# A nanobody against a cadherin domain of Protocadherin Fat 4

The target, a cadherin domain of human Protocadherin Fat 4: PPGDIFKSIVENIPIGTSVISVTAHDPDADINGQLSYTIIQQMPRGNHFTIDEVKGTIYTNAEIDREFANLFELTVKANDQAVPIETRRYALKNVTILVTDLNDNVPMF

The starting nanobody, numbered sequentially along its chain: QVQLQESGGGSVQAGGSLRLSCVASGSFTRILGADWYRQAPGKQRELVAGIYFLGGTNYGDFVKGRFTISRDNAKNTVYLQMDSLKPEDTAVYYCAAGFLDDDDDGYDYWGHGTQVTVSS

The predicted pose of the binder on its target:
Amino acid sequence: PPGDIFKSIVENIPIGTSVISVTAHDPDADINGQLSYTIIQQMPRGNHFTIDEVKGTIYTNAEIDREFANLFELTVKANDQAVPIETRRYALKNVTILVTDLNDNVPMF
Amino acid sequence: QVQLQESGGGSVQAGGSLRLSCVASGSFTRILGADWYRQAPGKQRELVAGIYFLGGTNYGDFVKGRFTISRDNAKNTVYLQMDSLKPEDTAVYYCAAGFLDDDDDGYDYWGHGTQVTVSS
Repeated sequence: PPGDIFKSIVENIPIGTSVISVTAHDPDADINGQLSYTIIQQMPRGNHFTIDEVKGTIYTNAEIDREFANLFELTVKANDQAVPIETRRYALKNVTILVTDLNDNVPMF
Repeated sequence: QVQLQESGGGSVQAGGSLRLSCVASGSFTRILGADWYRQAPGKQRELVAGIYFLGGTNYGDFVKGRFTISRDNAKNTVYLQMDSLKPEDTAVYYCAAGFLDDDDDGYDYWGHGTQVTVSS
């Protein structure tokens, strides 16, 4: 689907490691002022990732264990900071993060 | 404000089937992703199945094709069809979901759980 973002990381990646940056894309990035980024859901549940509210950079926030999950889906909300709050607009973007094995480089053919 | 209520648990013989339902109620704009977890006595809670906002699914390794998660957005309901049940599937099953609200991002909502017991 349009707008899907996909990234691979290795398991046991250090906490606080930058994974990927999301940039607000049209349709609603035409608002005056800075966009604010939040992760409104992580699947599977937990706090495995966090996002820089200003820059849109996603970081690891907990130990990533492939036995727990080899795939995470994050729903990121980008909103303007319009005042009053009820006039704010937002966009959603899904980020898929694949977790690969530390001990194995998959041969490519 | 938002409530999740599971149903459909119970006792069944090994090899049997159960269908769990999780109904969301309360005030919210949209249901995001939803999932089922289970916890047996003395064990850690583990992911059974998840269904993402855009329809993708994820399953715990132990499921091995025996369970199917689905959702009906018109009824705000998430289902877990459990087939070929084994005694090791005995656990309390919990539904969890995220909800979009203008003021309440990042909520984690959980049901009370429903007992599934599979006898040999």

All structures and effects on binding described here were computed, not measured in a laboratory.

## 1. Asp35 to Thr and Tyr52 to Gly

The binder's Asp35, in CDR1, lay against the target's Met43 and Arg45 and formed a salt bridge with the arginine. Tyr52, in CDR2, rested on the target's Met43, Leu71 and Glu73. With both changed, the binder's hold was predicted to loosen, and the starting design remained the parent sequence.

No reliable pose emerged. Losing the charge, the aromatic ring or both could have been responsible.

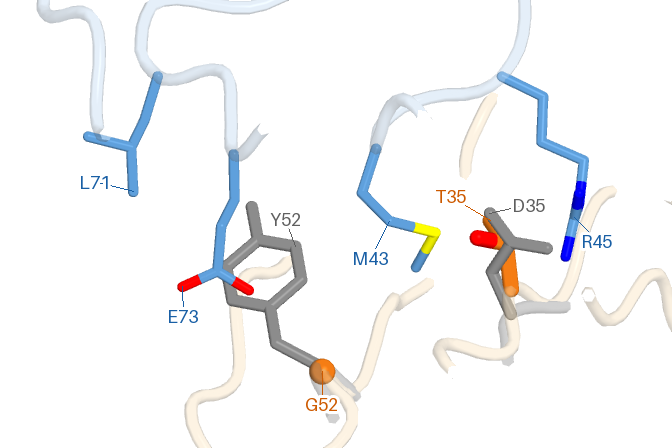
Binder changes Asp35 to Thr and Tyr52 to Gly, laid onto the earlier pose, with old side chains gray, new ones orange and the target's Met43, Arg45, Leu71 and Glu73 blue. Dashes in these pictures mark polar contacts in a single prediction; the text counts only contacts that most of the models share.

## 2. Gly106 to Ala

The binder's Gly106, in CDR3, only grazed the target's Ile40. Per the model, alanine probably enhanced recognition greatly, and the variant became the parent sequence.

The new methyl group packed against Ile40, and the pose shifted. The binder's Asn58 gained packing on the target's Ala69 and hydrogen bonds to the backbone of Asn70 and Leu71, while CDR1 gave up some contacts with the target's Ile40, Gln41 and Arg45. A small hydrophobic contact and a less flexible loop may have favored this new seating.

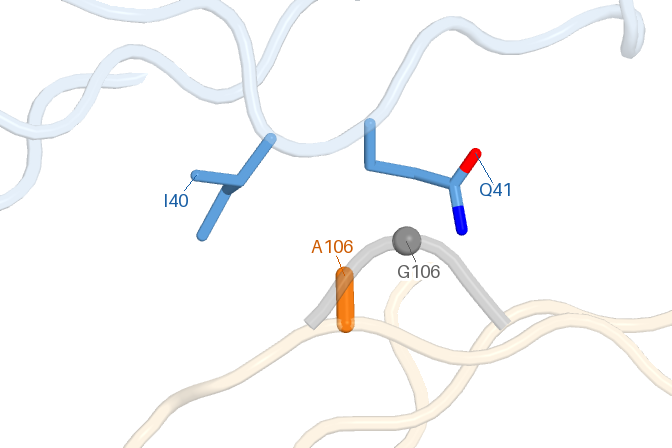
Binder Gly106 to Ala near the target's Ile40 and Gln41, with the old binder laid onto the new pose.

## 3. Asn58 to Val

The binder's Asn58, in CDR2, packed on the target's Ala69 and Leu71 and hydrogen-bonded to the backbone of Asn70 and Leu71. According to the prediction, the valine variant bound far worse than the parent sequence, and it was dropped.

Valine merely brushed the target's Pro44 and Asn70, and the binder's Asp108 lost a hydrogen bond to the target's Gln41. A hydrocarbon side chain cannot pair with exposed backbone as an amide can, which likely contributed.

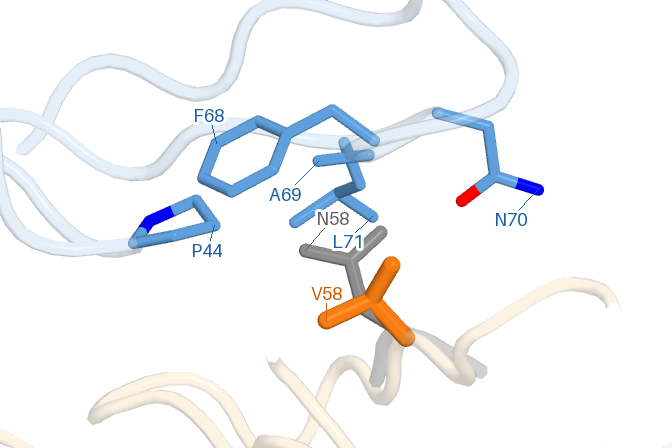
Binder Asn58 to Val beside the target's Pro44, Phe68, Ala69, Asn70 and Leu71.

## 4. Asp35 to Glu and Asp101 to Met

In the shifted pose, the binder's Asp35 only skimmed the target's Met43, Pro44 and Arg45, and Asp101 in CDR3 had no lasting target contact. With both changes present, the modelled hold tightened, and both were carried forward.

Glu35 packed on the target's Met43 and Pro44 and formed a salt bridge with Arg45, although the binder's Leu47 left Pro44. Met101 found no steady partner. Glutamate's extra reach was a plausible cause, but this step did not separate the changes.

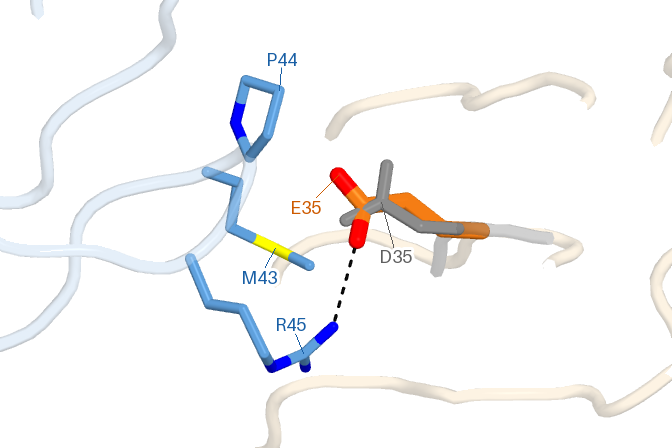
Binder Asp35 to Glu beside the target's Met43, Pro44 and Arg45.

## 5. Glu35 to Val

The binder's Glu35 lay on the target's Met43 and Pro44 and paired with Arg45. Per the model, valine probably impaired recognition severely, so glutamate stayed.

The variant had no dependable pose. Short, branched and uncharged, valine presumably could neither span the same distance nor complement the arginine.

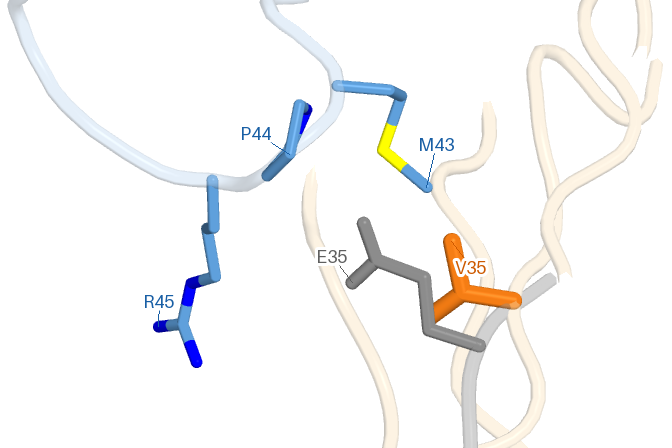
Binder Glu35 to Val, with the target's Met43, Pro44 and Arg45.

## 6. Asn58 to Glu

The binder's Asn58 still met the target's Ala69 and the backbone of Asn70 and Leu71. The glutamate variant was predicted to bind far worse than the parent sequence and was discarded.

No convincing pose was found. Glutamate is longer than asparagine and cannot donate hydrogen bonds when charged, so it was probably a poor partner for this backbone.

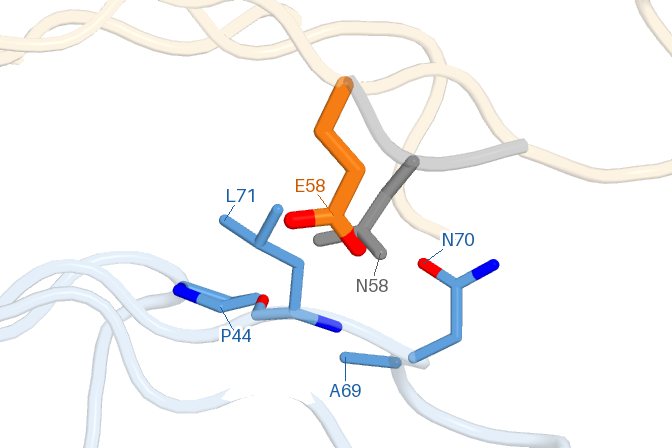
Binder Asn58 to Glu near the target's Pro44, Ala69, Asn70 and Leu71.

## 7. Asn58 to Phe

An aromatic ring next replaced the binder amide that lay along the target's Ala69, Asn70 and Leu71. With phenylalanine present, the computed hold loosened sharply, and Asn58 was retained.

The model could not place the binder with confidence. The ring offered no equivalent hydrogen bonds and may also have been too bulky.

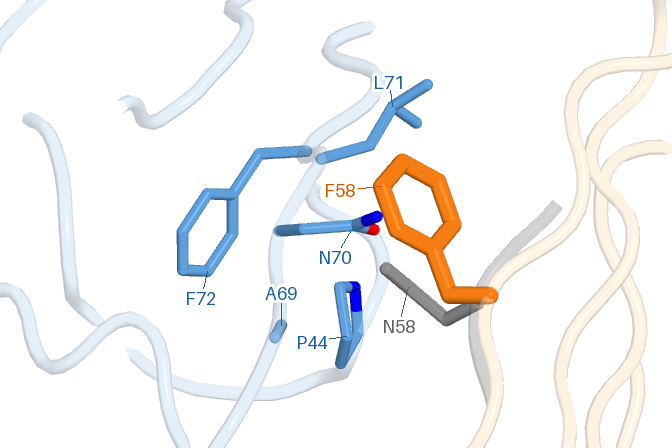
Binder Asn58 to Phe, laid onto the earlier pose, with the target's Pro44, Ala69, Asn70, Leu71 and Phe72.

## 8. Gly55 to Leu and Asp105 to Glu

The binder's Gly55, in CDR2, lightly touched the target's Glu73, and Asp105, in CDR3, lightly touched Ile40. Per the model, the pair of changes probably impaired recognition, and neither was kept.

Leu55 made no steady contact. Glu105 formed a salt bridge with the target's Lys77, and the binder's Leu47 returned to the target's Pro44. These gains did not explain the decline. The CDR2 turn may have needed glycine's flexibility, but that change was not tested alone.

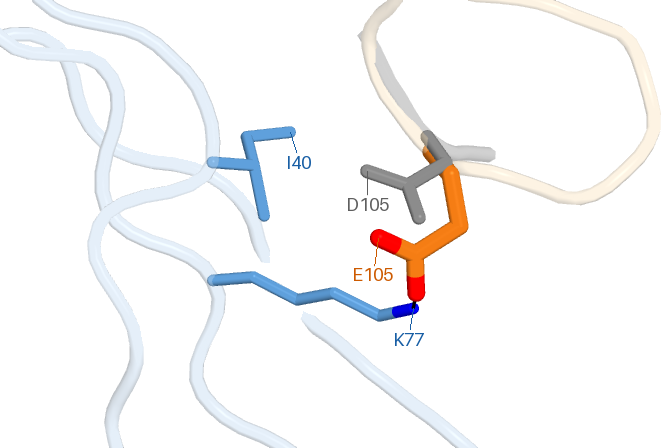
Binder Asp105 to Glu beside the target's Ile40 and Lys77.

## 9. Arg30 to Pro and Tyr52 to Arg

The binder's Arg30, in CDR1, grazed the target's Leu92, while Tyr52 covered Met43, Leu71 and Glu73. According to the prediction, the double variant bound far worse than the parent sequence, which stood unchanged.

The binder adopted a different pose. Arg52 formed a salt bridge with the target's Glu73 and packed on Met43 and Asn94 but not Leu71, and Pro30 had no stable contact. The ion pair may have been a poor exchange for the ring, or proline may have distorted CDR1.

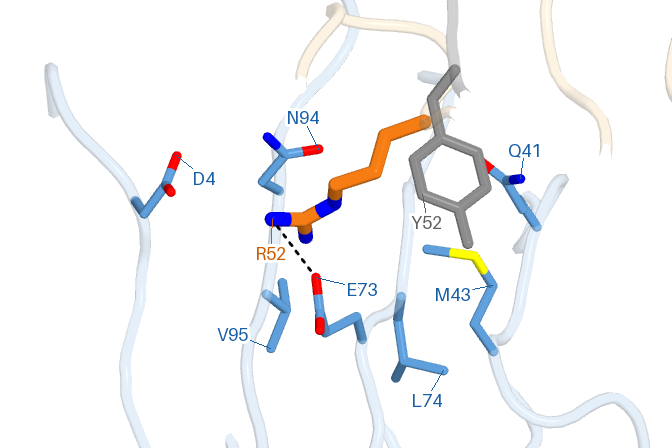
Binder Tyr52 to Arg near the target's Gln41, Met43, Glu73 and Asn94, with the old binder laid onto the new pose.

## 10. Leu32 to Val and Ala34 to Val

In the binder's CDR1, Leu32 leaned on the target's Gln41 and Ala34 just reached Met43. With both valines present, the hold was expected to loosen, and the variant was set aside.

Each valine kept its predecessor's contact. The binder also gained a hydrogen bond from Arg30 to the target's Asn94, and packing of Ala106 on the target's Gln41. The contacts therefore left the result unexplained.

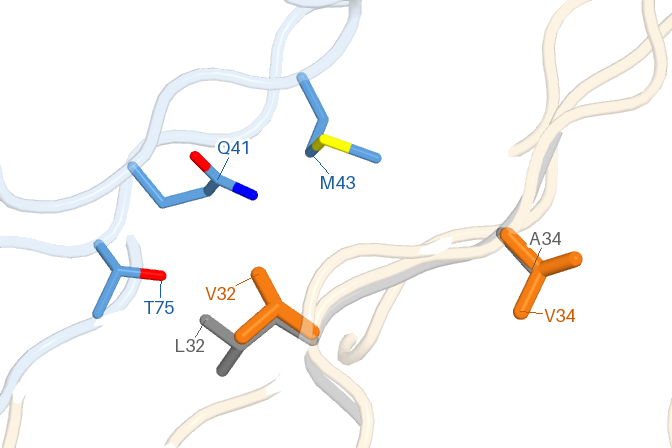
Binder Leu32 to Val and Ala34 to Val, with the target's Gln41, Met43 and Thr75.

## 11. Gly98 to Phe

The binder's Gly98, in CDR3, made only glancing contact with the target's Gln41 and Met43. Per the model, phenylalanine probably enhanced recognition, and it joined the parent sequence.

The ring packed against the target's Gln41, Met43 and Arg45. The binder's Leu47 and Ala106 gained packing on the target's Pro44 and Gln41 respectively, while binder Asp108 lost its hydrogen bond to Gln41. Phenylalanine likely filled space that glycine had left empty, lying against the nonpolar portions of these long side chains.

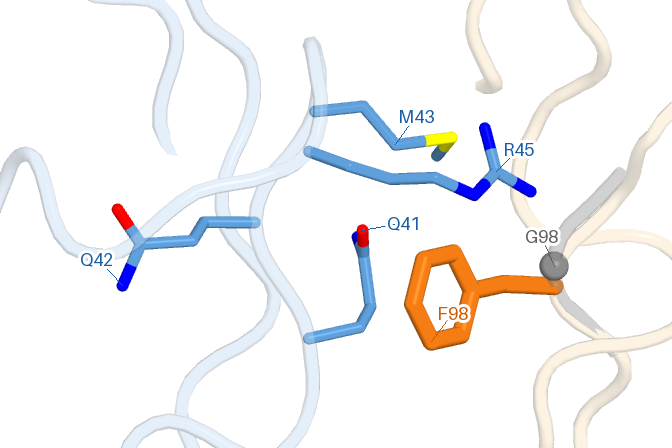
Binder Gly98 to Phe beside the target's Gln41, Gln42, Met43 and Arg45.

## 12. Glu35 to Asp

The binder's Glu35 now packed on the target's Pro44 and kept its salt bridge with Arg45. The variant restoring aspartate was predicted to bind far worse than the parent sequence, so Glu35 remained.

Asp35 preserved the salt bridge but packed on Met43 instead. The binder's Gly33 and Tyr37 gained contacts with the target's Gln41 and Arg45 respectively, yet binder Asn58 lost its grip on the target's Leu71, and binder Leu100 left the target's Leu92. The shorter acid may have reached the arginine only by pulling the binder out of position. This change isolated the value of length at the same charge.

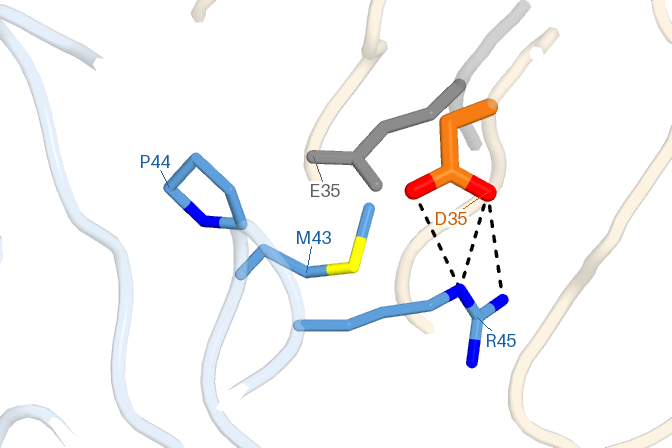
Binder Glu35 to Asp beside the target's Met43, Pro44 and Arg45.

## 13. Glu35 to Asp and Asn58 to Val

This step changed both the binder's Glu35, engaged with the target's Pro44 and Arg45, and its Asn58, set along the target's Ala69, Asn70 and Leu71. With both changes present, the modelled hold loosened, and neither was adopted.

Asp35 again met the target's Met43 and Arg45, and Val58 packed on Leu71. The binder's Tyr52 gained a hydrogen bond to that leucine's backbone and packing on the target's Phe72. These contacts may explain why the setback was milder than with Asp35 alone: the effects of the changes did not simply add.

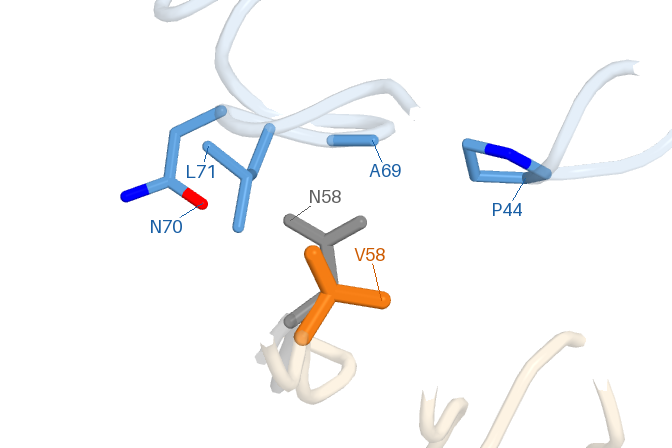
Binder Asn58 to Val, with the target's Pro44, Ala69, Asn70 and Leu71.

## 14. Phe98 to Trp and Ala106 to Phe

The binder's Phe98 lay on the target's Gln41, Met43 and Arg45, and Ala106 lay on Ile40 and Gln41. Per the model, enlarging both probably impaired recognition severely, and the smaller residues stayed.

No trustworthy pose resulted. Both positions faced the target's Gln41, so crowding was a likely cause, though either change could have produced it.

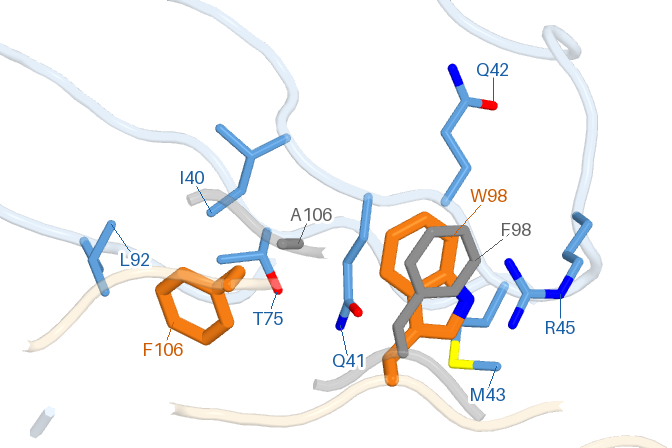
Binder Phe98 to Trp and Ala106 to Phe, with target residues including Ile40, Gln41, Met43 and Arg45.

## 15. Ile31 to Tyr and Asn58 to Val

The binder's Ile31, in CDR1, had no regular target contact, whereas Asn58 was bonded to the backbone of the target's Asn70 and Leu71. According to the prediction, this variant bound far worse than the parent sequence, and it was not retained.

Its pose was uncertain. Losing Asn58 could have sufficed, as in step 3, so little could be inferred about Tyr31.

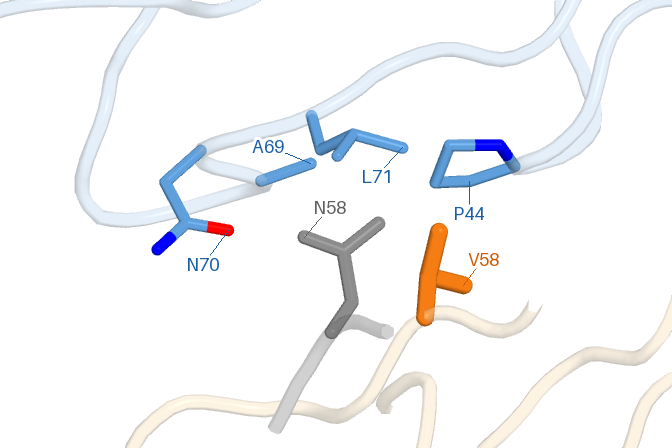
Binder Asn58 to Val near the target's Pro44, Ala69, Asn70 and Leu71.

## 16. Asn58 to Tyr

Here a ring bearing a hydroxyl replaced the binder amide facing the target's Ala69, Asn70 and Leu71. With tyrosine present, the predicted hold loosened greatly, and asparagine again stayed.

Tyr58 packed on the target's Pro44 instead, and the binder's Glu35 and Leu47 lost contact with that proline. New hydrogen bonds from binder Glu35 and Tyr52 to the target's backbone apparently did not compensate. The site seemed to need a compact polar group.

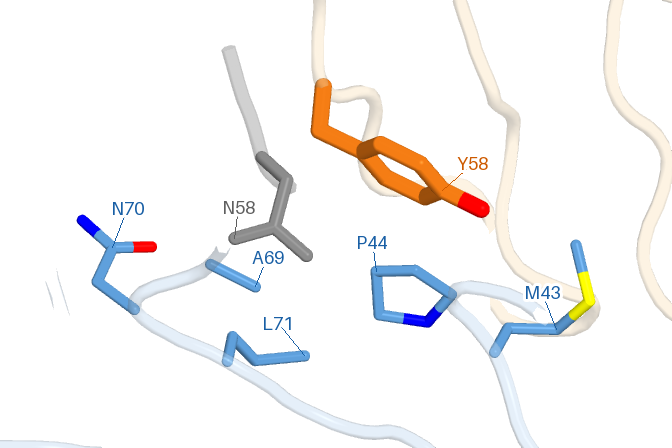
Binder Asn58 to Tyr beside the target's Met43, Pro44, Ala69, Asn70 and Leu71.

## 17. Thr57 to Met

The binder's Thr57, in CDR2, only brushed the target's Asn70 and Leu71. Per the model, methionine probably left recognition about the same, and the parent sequence was kept.

Met57 made the same faint contacts, with small packing gains and losses elsewhere. The side chain probably pointed away from the interface, where extra length offered little.

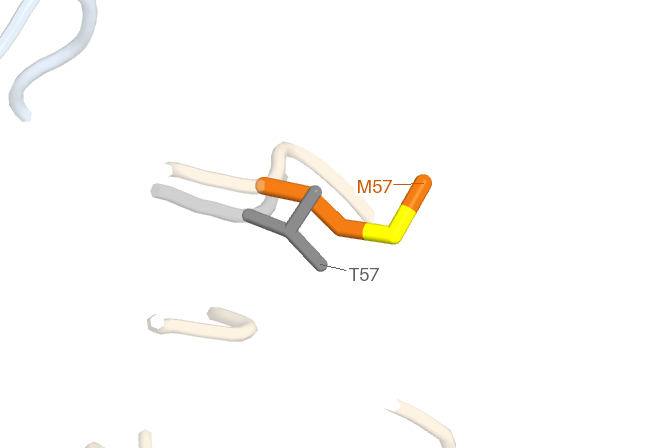
Binder Thr57 to Met, with no target residue close enough to be drawn.

## 18. Leu100 to Phe

The binder's Leu100, in CDR3, rested on the target's Leu92. The phenylalanine variant was predicted to bind much as the parent sequence did, and it was not carried forward.

The ring spread over the target's Ile40, Tyr90 and Leu92, while the binder's Ala106 lost its packing on the target's Gln41. This hydrophobic patch seemed to accept either residue, with the wider contact bringing no net benefit.

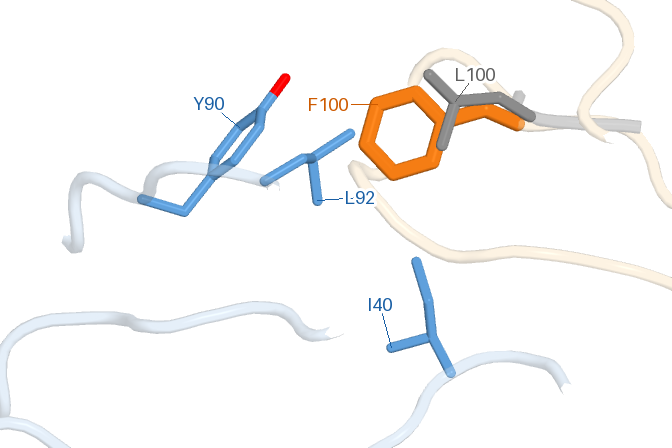
Binder Leu100 to Phe beside the target's Ile40, Tyr90 and Leu92.

## 19. Phe53 to Leu and Asp105 to Asn

The binder's Phe53, in CDR2, packed on the target's Asn94 and hydrogen-bonded through its backbone to Glu73. Binder Asp105 grazed the target's Ile40. With both changed, the computed hold stayed about level, and the parent sequence stood.

Leu53 kept the backbone bond but lost the packing, and Asn105 just touched the target's Lys77. Neither the ring nor the charge appeared essential, though opposing effects could have cancelled.

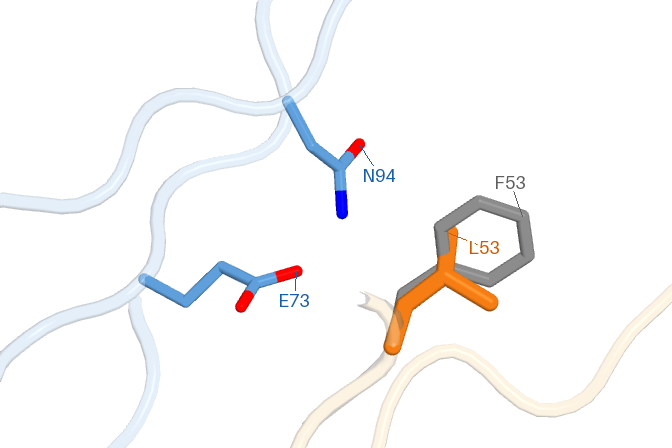
Binder Phe53 to Leu beside the target's Glu73 and Asn94.

## The resulting design

The best design came from step 11 and carried Asp35 to Glu, Gly98 to Phe, Asp101 to Met and Gly106 to Ala. It was predicted, with a confident interface, to bind far better than the starting nanobody.

Its sequence: QVQLQESGGGSVQAGGSLRLSCVASGSFTRILGAEWYRQAPGKQRELVAGIYFLGGTNYGDFVKGRFTISRDNAKNTVYLQMDSLKPEDTAVYYCAAFFLMDDDDAYDYWGHGTQVTVSS

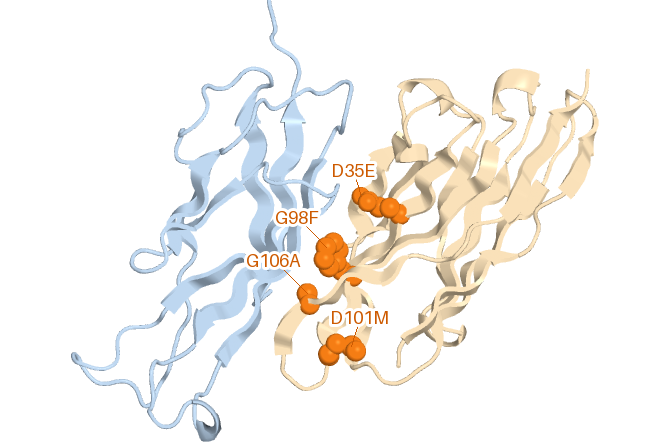
The whole final complex, with the target pale blue, the binder pale orange and side chains that differ from the start as orange spheres.

## What the target wants from a binder

The predictions favored a binder built around the target's stretch from Ile40 to Arg45. The arginine was best served by a long acid at binder position 35, supported by a salt bridge from Asp108 and packing from Trp110. Phenylalanine at binder position 98 covered the target's Gln41, Met43 and Arg45, and a small alanine at 106 fitted against Ile40 and Gln41.

Along the target's Ala69 to Glu73, the predictions favored asparagine at binder position 58, bonded to exposed backbone. Beside it, the binder's Tyr52 supplied aromatic packing, and the backbone of Phe53 and Leu54 bonded to the target's Glu73. At the target's Leu92, either leucine or phenylalanine served at binder position 100, while binder Asp104 engaged the target's Lys77 and Tyr90. Met101 had no demonstrated role, and binder Asp61 remained close to the like-charged Glu67 of the target.

The predictions argued against shortening or neutralizing Glu35, replacing Asn58 with a hydrophobic, aromatic or acidic residue, and enlarging positions 98 and 106 together. Added salt bridges and broader packing did not guarantee a predicted gain. The favored side chains were those whose length and shape let the rest of the interface stay seated.